# Antibody Fv designs against a Planctomycetota prevent-host-death protein

A lone tryptophan sits in a loop of the prevent-host-death protein from a Planctomycetota bacterium, at a binding site made largely of helices. The binder is an antibody Fv. None of these designs has been made or assayed, so structures and binding effects alike are predictions.

Target sequence: MIQIVLNDEQAKTVASSLKPVQVRDGKGNVLGYIAPLWTEEDIAEARRRLASDQPRYTTAQVLEYLRSLEKK

Starting Fv: VH: EVQLVESGGGLVQPGGSLRLSCAASGFTYRIAFIHWVRQAPGKGLEWVASIIHPVGVPYYADSVKGRFTISADTSKNTAYLQMNSLRAEDTAVYYCARLDIYSRSLFAFEYWGQGTLVTVSS VL: DIQMTQSPSSLSASVGDRVTITCRASQSIDSELAWYQQKPGKAPKLLIYSASSLQSGVPSRFSGSRSGTDFTLTISSLQPEDFATYYCQQTYELTWTFGQGTKVEIK

Co-folded model of the target and the binder:
Amino acid sequence: MIQIVLNDEQAKTVASSLKPVQVRDGKGNVLGYIAPLWTEEDIAEARRRLASDQPRYTTAQVLEYLRSLEKK
Amino acid sequence: EVQLVESGGGLVQPGGSLRLSCAASGFTYRIAFIHWVRQAPGKGLEWVASIIHPVGVPYYADSVKGRFTISADTSKNTAYLQMNSLRAEDTAVYYCARLDIYSRSLFAFEYWGQGTLVTVSS
Amino acid sequence: DIQMTQSPSSLSASVGDRVTITCRASQSIDSELAWYQQKPGKAPKLLIYSASSLQSGVPSRFSGSRSGTDFTLTISSLQPEDFATYYCQQTYELTWTFGQGTKVEIK
């Protein structure tokens, strides 16, 4: 696997985004896009599900569900 | 490591309002629980509110429901506790705590702020 | 809500003593229990998570165990820096209930 290691500022931008992050070179050419860790749609569905069932879930159930969003 | 700093405490009259802030420093990119825990003078720890950031789902203790609102601002890496209709029994040191969903301590509160004092008195 | 009943409320001990603090949950919480140490004017410090797992940087004289809904924090040989108040916390449900605390005082 070929890897690029981002600096702290770039890593923060990529990791906190709910939308694809556009990658460009120093001349402004688009090189590609980095997919988000989770989509806005998944976050919206998680919000609906978790709000509707308070406090019925255990912490373990909530964490398992939240972790599943990142592995989709 | 994550460092948490609370601010916004102070003296307020009954029925008044305060807004507490919990600023996080350090880089965590995971979904996280952010908590407020309070401790009245000479008393034990009491959980107050939590929010799942960035999902935005809040949870409240019965003693504060309808009066307190927890929120978070991703751009500032800061959580807030808006406290309205304050009562004398809300007098406490308010701690902020954080739980990353992949933390090795799992569900336990690994990171705590220094606390901020709220005094509700005439 | 899950209630956490912690005992004793306080105890006096000497350096080198073995100290045992117990916490009972009002219902099953699996192993979802944490122990915290708090010194006056300081924030709580996590000692034990998941009933028996030692947090990084915590001395090995601290240990935790579970028997059903009864949980125990043990300090095998009390040190001067261990005089503090200890709290258990259920981490099983989203109400995050704490025990009332146990103050460990120098004898």
């Amino acid at each position: 696997m070929i890897q690029i290691v981002l600096n702290d500022e770039q890593a923060k931008t990529v990791a906190s985004s709910l939308k694809p992050v556009q990658v460009r070179d120093g001349k402004g050419n688009v090189l590609g896009y980095i997919a988000p860790l989770w989509t806005e749609e998944d976050i919206a569905e998680a919000r609906r599900r978790l709000a509707s069932d308070q406090p019925r879930y255990t912490t373990a159930q909530v964490l398992e569900y939240l972790r599943s969003l990142e592995k989709k | 490591e994550v460092q948490l700093v609370e601010s916004g405490g102070g003296l307020v009259q009954p029925g008044g309002s305060l807004r507490l802030s919990c600023a996080a420093s350090g880089f965590t990119y995971r979904i996280a629980f952010i908590h407020w825990v309070r401790q009245a003078p000479g008393k034990g720890l009491e959980w107050v509110a939590s929010i799942i950031h960035p999902v935005g789902v809040p949870y409240y203790a019965d003693s504060v429901k309808g009066r307190f609102t927890i929120s978070a601002d991703t751009s500032k890496n800061t959580a807030y506790l808006q406290m309205n209709s304050l009562r004398a029994e809300d007098t406490a040191v308010y701690y902020c705590a954080r739980l990353d969903i992949y933390s090795r301590s799992l569900f336990a509160f690994e990171y705590w702020g220094q606390g901020t004092l709220v005094t509700v008195s005439s | 809500d899950i209630q956490m009943t912690q005992s004793p409320s306080s105890l006096s001990a000497s350096v080198g003593d073995r100290v045992t603090i117990t916490c009972r949950a009002s219902q099953s919480i699996d192993s979802e229990l944490a122990w915290y140490q708090q010194k006056p004017g300081k924030a709580p410090k996590l000692l034990i998570y998941s009933a028996s797992s030692l947090q990084s940087g915590v001395p090995s004289r601290f240990s935790g165990s579970r028997s059903g809904t009864d949980f125990t924090l043990t300090i095998s040989s009390l040190q001067p820096e261990d005089f503090a108040t200890y709290y258990c916390q259920q981490t099983y449900e989203l109400t995050w209930t704490f025990g009332q605390g146990t103050k460990v005082e120098i004898k």

Numbering is sequential along each chain, rather than by an antibody scheme. Binder residues are marked heavy or light, and all others belong to the target. Each design is built on the parent sequence, meaning the best one so far.

## Heavy I31Y

Heavy Ile31, in CDR-H1, rests against the target's Trp38 and Leu66. I31Y is predicted to render the binder neither more nor less potent, and the parent stays. The tyrosine packs against Leu37 and Trp38 and hydrogen-bonds to the Leu37 backbone. Losing the Leu66 contact and the salt bridge from heavy Arg30 to Glu70 may offset that gain.

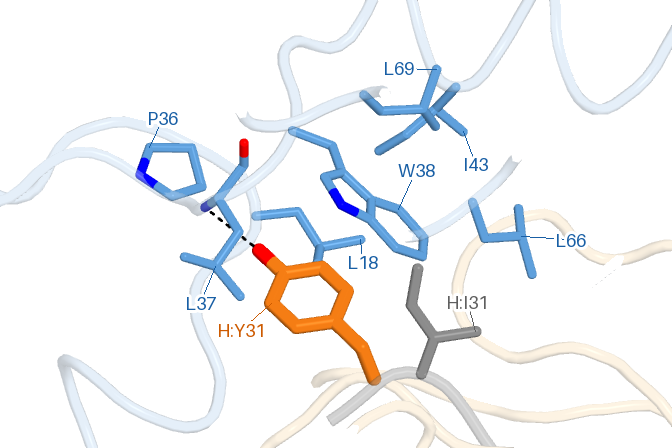
Heavy I31Y near Leu37, Trp38 and Leu66, with the old side chain gray, the new one orange and target residues blue. These views use one predicted model apiece and draw its polar contacts as dashes; some don't hold up in repeat predictions, and the text doesn't count them.

## Heavy F27M/Y29A/Y59A/L106Y

Heavy Phe27 grazes Lys12, while heavy Tyr29 lies against Lys12 and Ala15 and hydrogen-bonds to the Lys12 backbone. Heavy Tyr59 contacts Gln54, and heavy Leu106 brushes Arg67. Per the model, this set probably impairs recognition of the target, so it is dropped. No reliable binding mode emerges. Removing two contacting tyrosines is a plausible cause, but the four effects cannot be separated.

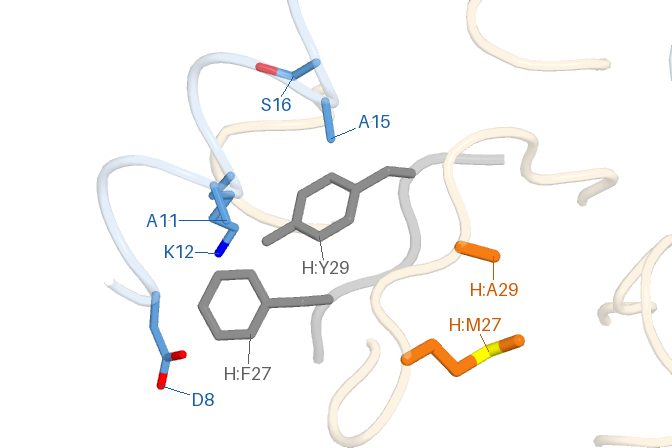
Heavy Y29A and F27M beside Ala11, Lys12 and Ala15.

## Heavy F33I

Heavy Phe33, in CDR-H1, meets the helical Leu63 and Leu66. Calculations indicate that F33I is neutral toward complex formation, and the parent is retained. Isoleucine makes no lasting target contact, suggesting that the ring contributes little here.

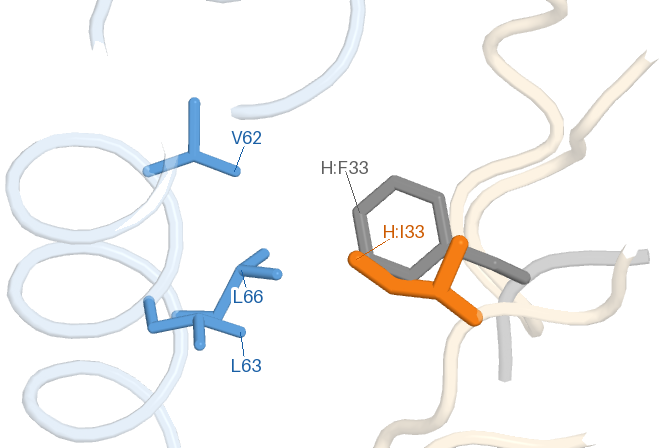
Heavy F33I with Val62, Leu63 and Leu66.

## Heavy T28Y/R30S/P54G and light E93S

Heavy Thr28 has no stable contact, heavy Arg30 pairs with Glu70, heavy Pro54 leans on Trp38, and light Glu93 skims Thr59. Predicted binding after these substitutions is greatly improved, and this design becomes the parent.

Heavy Tyr28 now lies along Ala11, Lys12 and Ala15, and its backbone hydrogen-bonds to that of Ser16. Heavy Ser30 also bonds to the Ser16 backbone and touches Leu18. Heavy Gly54 and light Ser93 make only glancing contacts. A closer CDR-H1 fit on this helix may outweigh the lost salt bridge, though no single substitution can be credited.

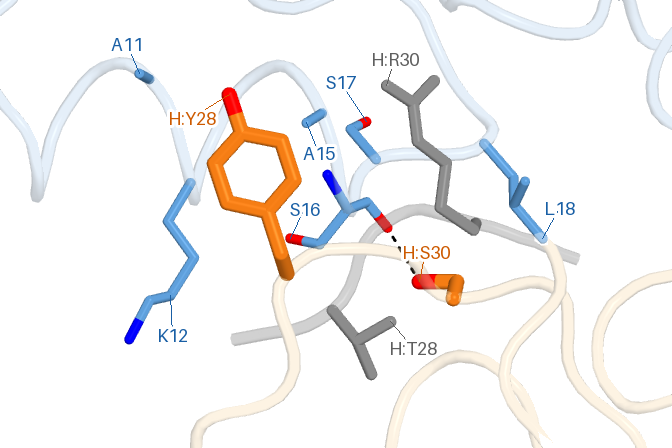
Heavy R30S and T28Y near Lys12, Ala15, Ser16 and Leu18, with the old binder laid onto the new pose.

## Heavy Y102F

Heavy Tyr102, in CDR-H3, packs against Trp38, Arg67 and Glu70 and hydrogen-bonds to Glu70. If Y102F is introduced, the target is expected to find the binder a much looser partner, so tyrosine stays. The model cannot place this variant with confidence. Only the hydroxyl is removed, which points to the importance of its bond to Glu70.

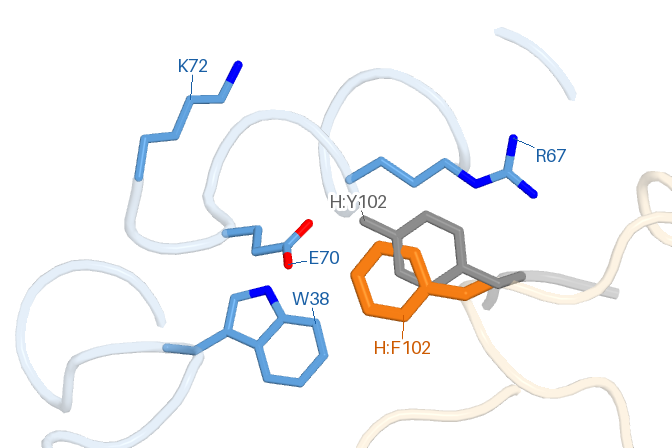
Heavy Y102F with Trp38, Arg67 and Glu70.

## Heavy I101Y

Neighboring heavy Ile101 sits against Trp38, Leu66 and Arg67, and its backbone bonds to Arg67. I101Y, placed in the parent sequence, shifts predicted binding sharply downward and is rejected. The tyrosine reaches Leu63 and hydrogen-bonds to Glu70 and the backbones of Leu66 and Arg67. However, heavy Tyr28 loses Ala11 and Ala15, and heavy Tyr29 loses Leu37. The bulkier ring may lever CDR-H1 out of place.

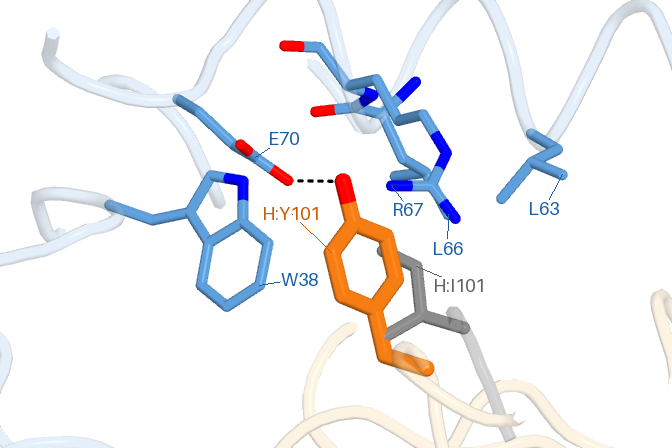
Heavy I101Y among Trp38, Leu66, Arg67 and Glu70.

## Heavy F107G

Heavy Phe107, also in CDR-H3, covers Thr59, Ala60 and Leu63. F107G renders the binder more potent in the prediction and enters the parent sequence. Glycine hardly reaches Thr59, while light Trp96 gains a hydrogen bond to it and light Tyr92 loses one. Removing the ring may relieve crowding, although the contacts do not clearly explain the gain.

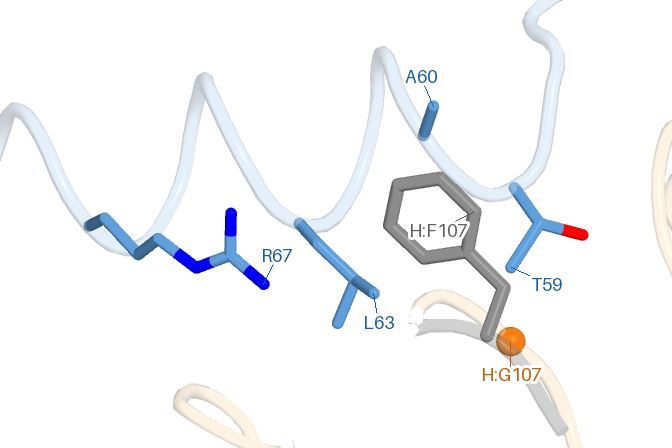
Heavy F107G beside Thr59, Ala60 and Leu63.

## Heavy V55L

Heavy Val55, in CDR-H2, nestles against Ala46 and Arg47, with its backbone bonded to Arg47. Per the model, V55L probably impairs recognition severely, and valine is kept. Leucine preserves the hydrogen bond but trades packing on Arg47 for Ile43. Heavy Ile52 loses Leu66 and heavy Thr74 loses Leu18, so the longer side chain may push the heavy domain out of its seat.

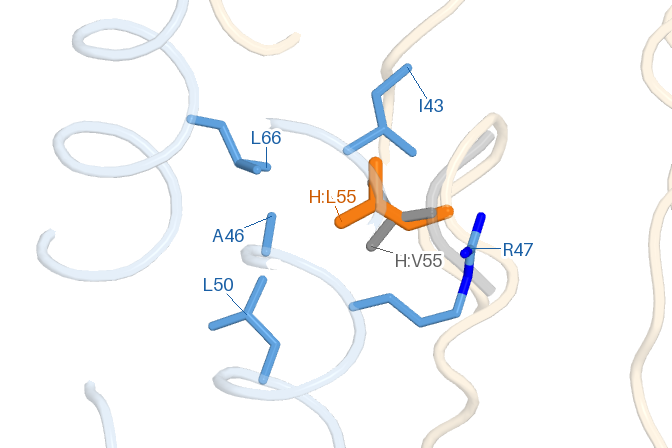
Heavy V55L with Ile43, Ala46 and Arg47.

## Light W96V

Light Trp96, in CDR-L3, hydrogen-bonds to Thr59. The calculations find W96V neutral toward complex formation, leaving the parent unchanged. Valine has no persistent target contact, but heavy Leu99 picks up Leu63 and the heavy Ser103 backbone bonds to Arg67. The indole's bond seems dispensable, perhaps because CDR-H3 compensates.

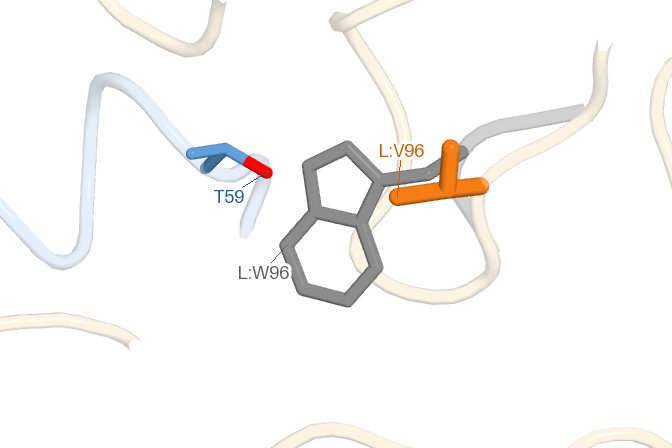
Light W96V beside Thr59.

## Heavy Y102R

Heavy Tyr102 still contacts Trp38 and Arg67 and bonds to Glu70. Predicted binding after Y102R is reduced, and the substitution is discarded. Arginine forms a salt bridge with Glu70 but gives up the ring's packing. Together with Y102F, this suggests that the position needs both an aromatic face and a hydrogen-bond donor.

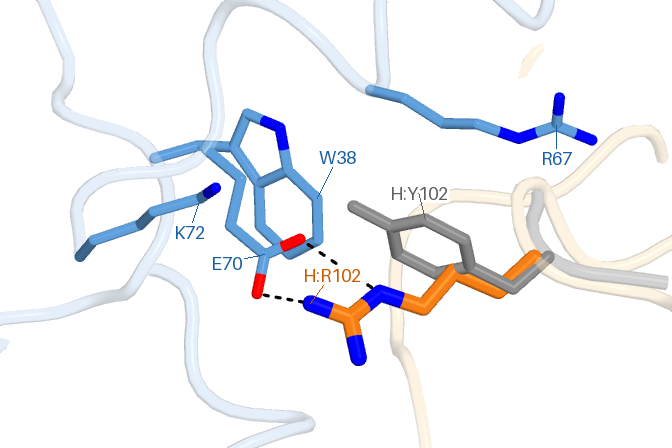
Heavy Y102R near Trp38, Arg67 and Glu70.

## Light Y92R

Light Tyr92, in CDR-L3, rests on Thr58 and shares a backbone-to-backbone hydrogen bond with Thr59. With Y92R engineered in, the target should find the Fv a tighter partner, according to the model, and this becomes the parent. Arginine keeps both contacts and adds another backbone-mediated bond to Thr59. Heavy Leu99 and Ser103 also engage Leu63 and Arg67. No salt bridge appears, so the benefit may come from how the loops settle.

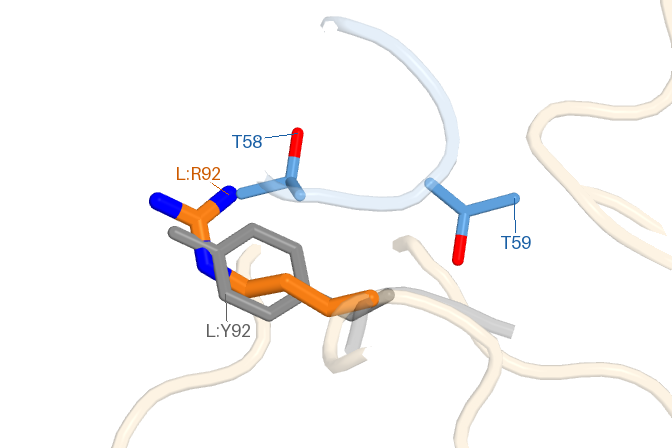
Light Y92R with Thr58 and Thr59.

## Heavy Y28T/S30L and light T91S/R92Y

Heavy Tyr28 and Ser30 hold the stretch from Ala11 to Ser16, while light Thr91 and Arg92 bond through their backbones to Thr59. In the parent sequence, these substitutions shift computed binding very unfavorably and are not kept.

Heavy Thr28 only brushes the helix, and heavy Leu30 touches Ser16 and Leu18 without a hydrogen bond. Light Ser91 loses its bond to Thr59, while light Tyr92 retains the arginine's contacts. A weakened CDR-H1 grip is a likely contributor, but the set also reverses the favorable light Y92R.

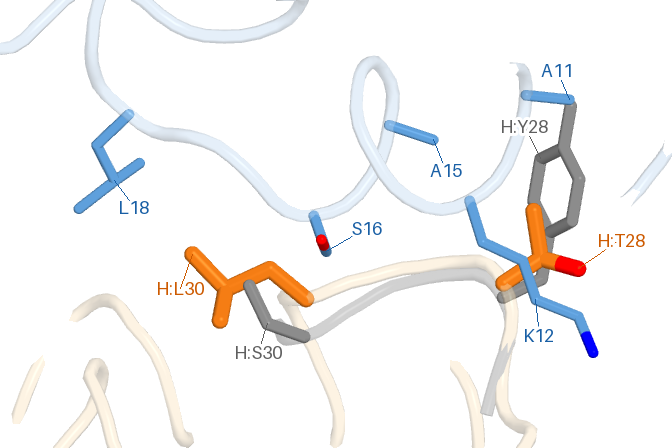
Heavy Y28T and S30L near Lys12, Ala15, Ser16 and Leu18.

## Heavy Y102R with light Arg92 present

In the updated parent, heavy Tyr102 has the same partners, Trp38, Arg67 and Glu70. Here Y102R is predicted to render the binder far less potent, and tyrosine remains. The Glu70 salt bridge again comes without the ring's packing. The arginine also approaches Lys72, where repulsion between positive charges may deepen the loss.

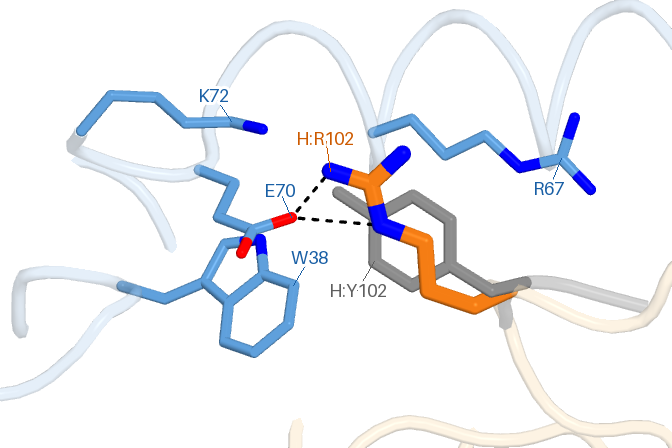
Heavy Y102R with Trp38, Arg67, Glu70 and Lys72.

## Light S93R

Light Ser93 makes only slight contact with Thr59. Per the model, S93R probably leaves recognition intact, and the parent stands. Arginine hydrogen-bonds to the Pro55 backbone, while light Leu94 loses Val62. The exchange appears to be roughly even.

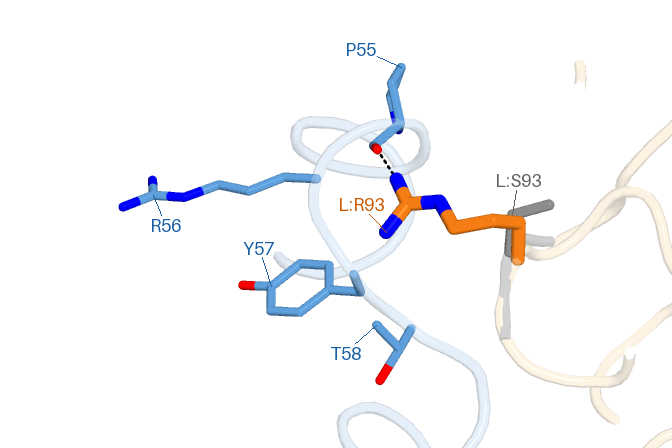
Light S93R alongside Pro55, Arg56, Tyr57 and Thr58.

## Heavy Y29N/S30F/Y102F and light R92L

Heavy Tyr29 spans Ala15, Leu37 and Trp38, heavy Ser30 bonds to Ser16, heavy Tyr102 to Glu70, and light Arg92 to Thr59. Calculations indicate that this combination strongly disfavors complex formation, so it is set aside.

Heavy Asn29 falls out of contact. Heavy Phe30 and Phe102 pack against the target but lack the former hydrogen bonds, and heavy Tyr28 shifts toward Asp8. Light Leu92 preserves the arginine's contacts. Y102F was damaging alone and may account for much of this result, with the disturbed CDR-H1 possibly adding to it.

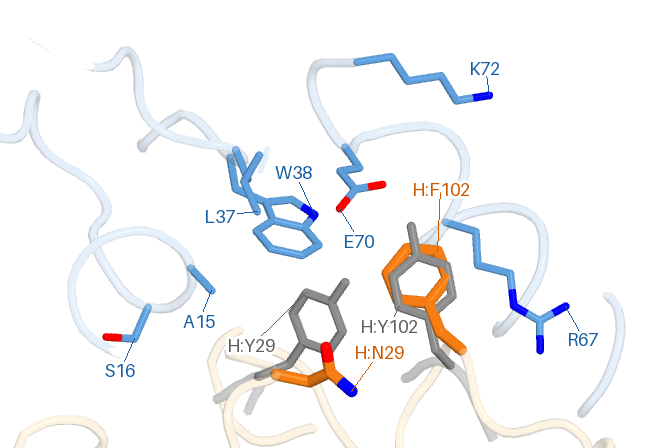
Heavy Y102F and Y29N near Ala15, Leu37, Trp38 and Glu70.

## Heavy F27Y

Heavy Phe27, in CDR-H1, lightly touches Lys12 and Ser16. Binding after F27Y is tentatively reduced in the model, and phenylalanine stays. Tyrosine packs against Ser16, but backbone bonds from heavy Gly26 to Lys12 and heavy Ser103 to Arg67 disappear. The added hydroxyl may nudge the loop out of position.

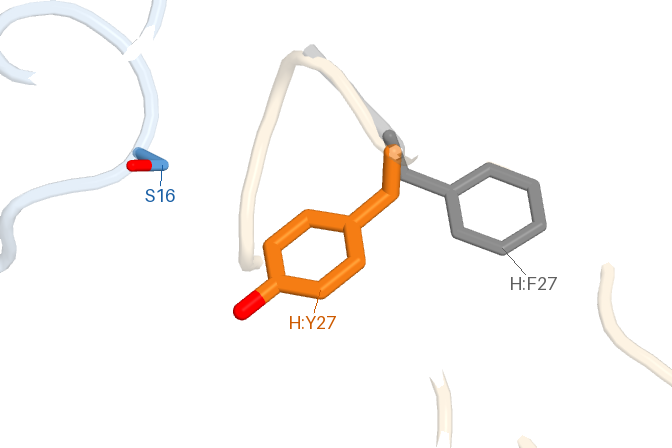
Heavy F27Y beside Ser16.

## The resulting Fv

The best design carries heavy T28Y/R30S/P54G/F107G and light Y92R/E93S. It is predicted to bind far better than the starting Fv, with a confidently modelled interface.

Final sequence: VH: EVQLVESGGGLVQPGGSLRLSCAASGFYYSIAFIHWVRQAPGKGLEWVASIIHGVGVPYYADSVKGRFTISADTSKNTAYLQMNSLRAEDTAVYYCARLDIYSRSLGAFEYWGQGTLVTVSS VL: DIQMTQSPSSLSASVGDRVTITCRASQSIDSELAWYQQKPGKAPKLLIYSASSLQSGVPSRFSGSRSGTDFTLTISSLQPEDFATYYCQQTRSLTWTFGQGTKVEIK

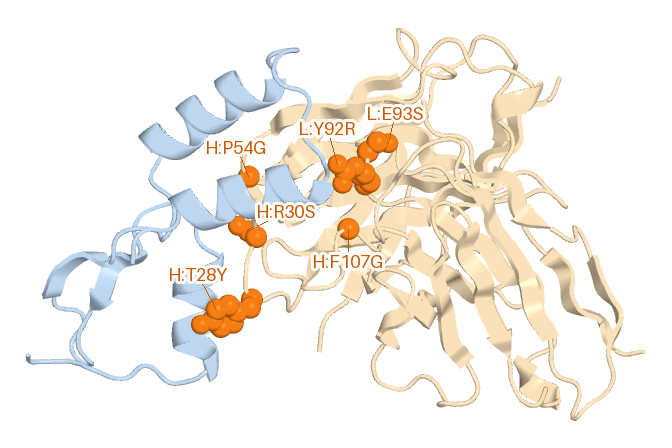
The whole final complex, with the target pale blue, the binder pale orange and side chains that differ from the start as orange spheres.

## What the target wants from a binder

The predictions favor tyrosine at heavy 102, offering a ring to Trp38 and Arg67 and a hydroxyl to Glu70. They favor compact, branched side chains at heavy 101, against Trp38 and Leu66, and at heavy 55, against Ala46 and Arg47. In CDR-H1, the preferred pattern is tyrosines at heavy 28 and 29 followed by a small, polar Ser30, covering Ala11 to Ser16 and reaching Trp38. That pattern is supported only by grouped substitutions.

Around Thr58 and Thr59, the model prefers glycine at heavy 107 and arginine at light 92, with CDR-L3 binding largely through its backbone. Heavy 31 and 33 and light 93 and 96 tolerate the replacements tried.

The predictions argue against enlarging heavy 55 or 101, adding a hydroxyl at heavy 27, or replacing heavy Tyr102 with phenylalanine or arginine. Extra local contacts appear to be a poor trade when they loosen the fit elsewhere.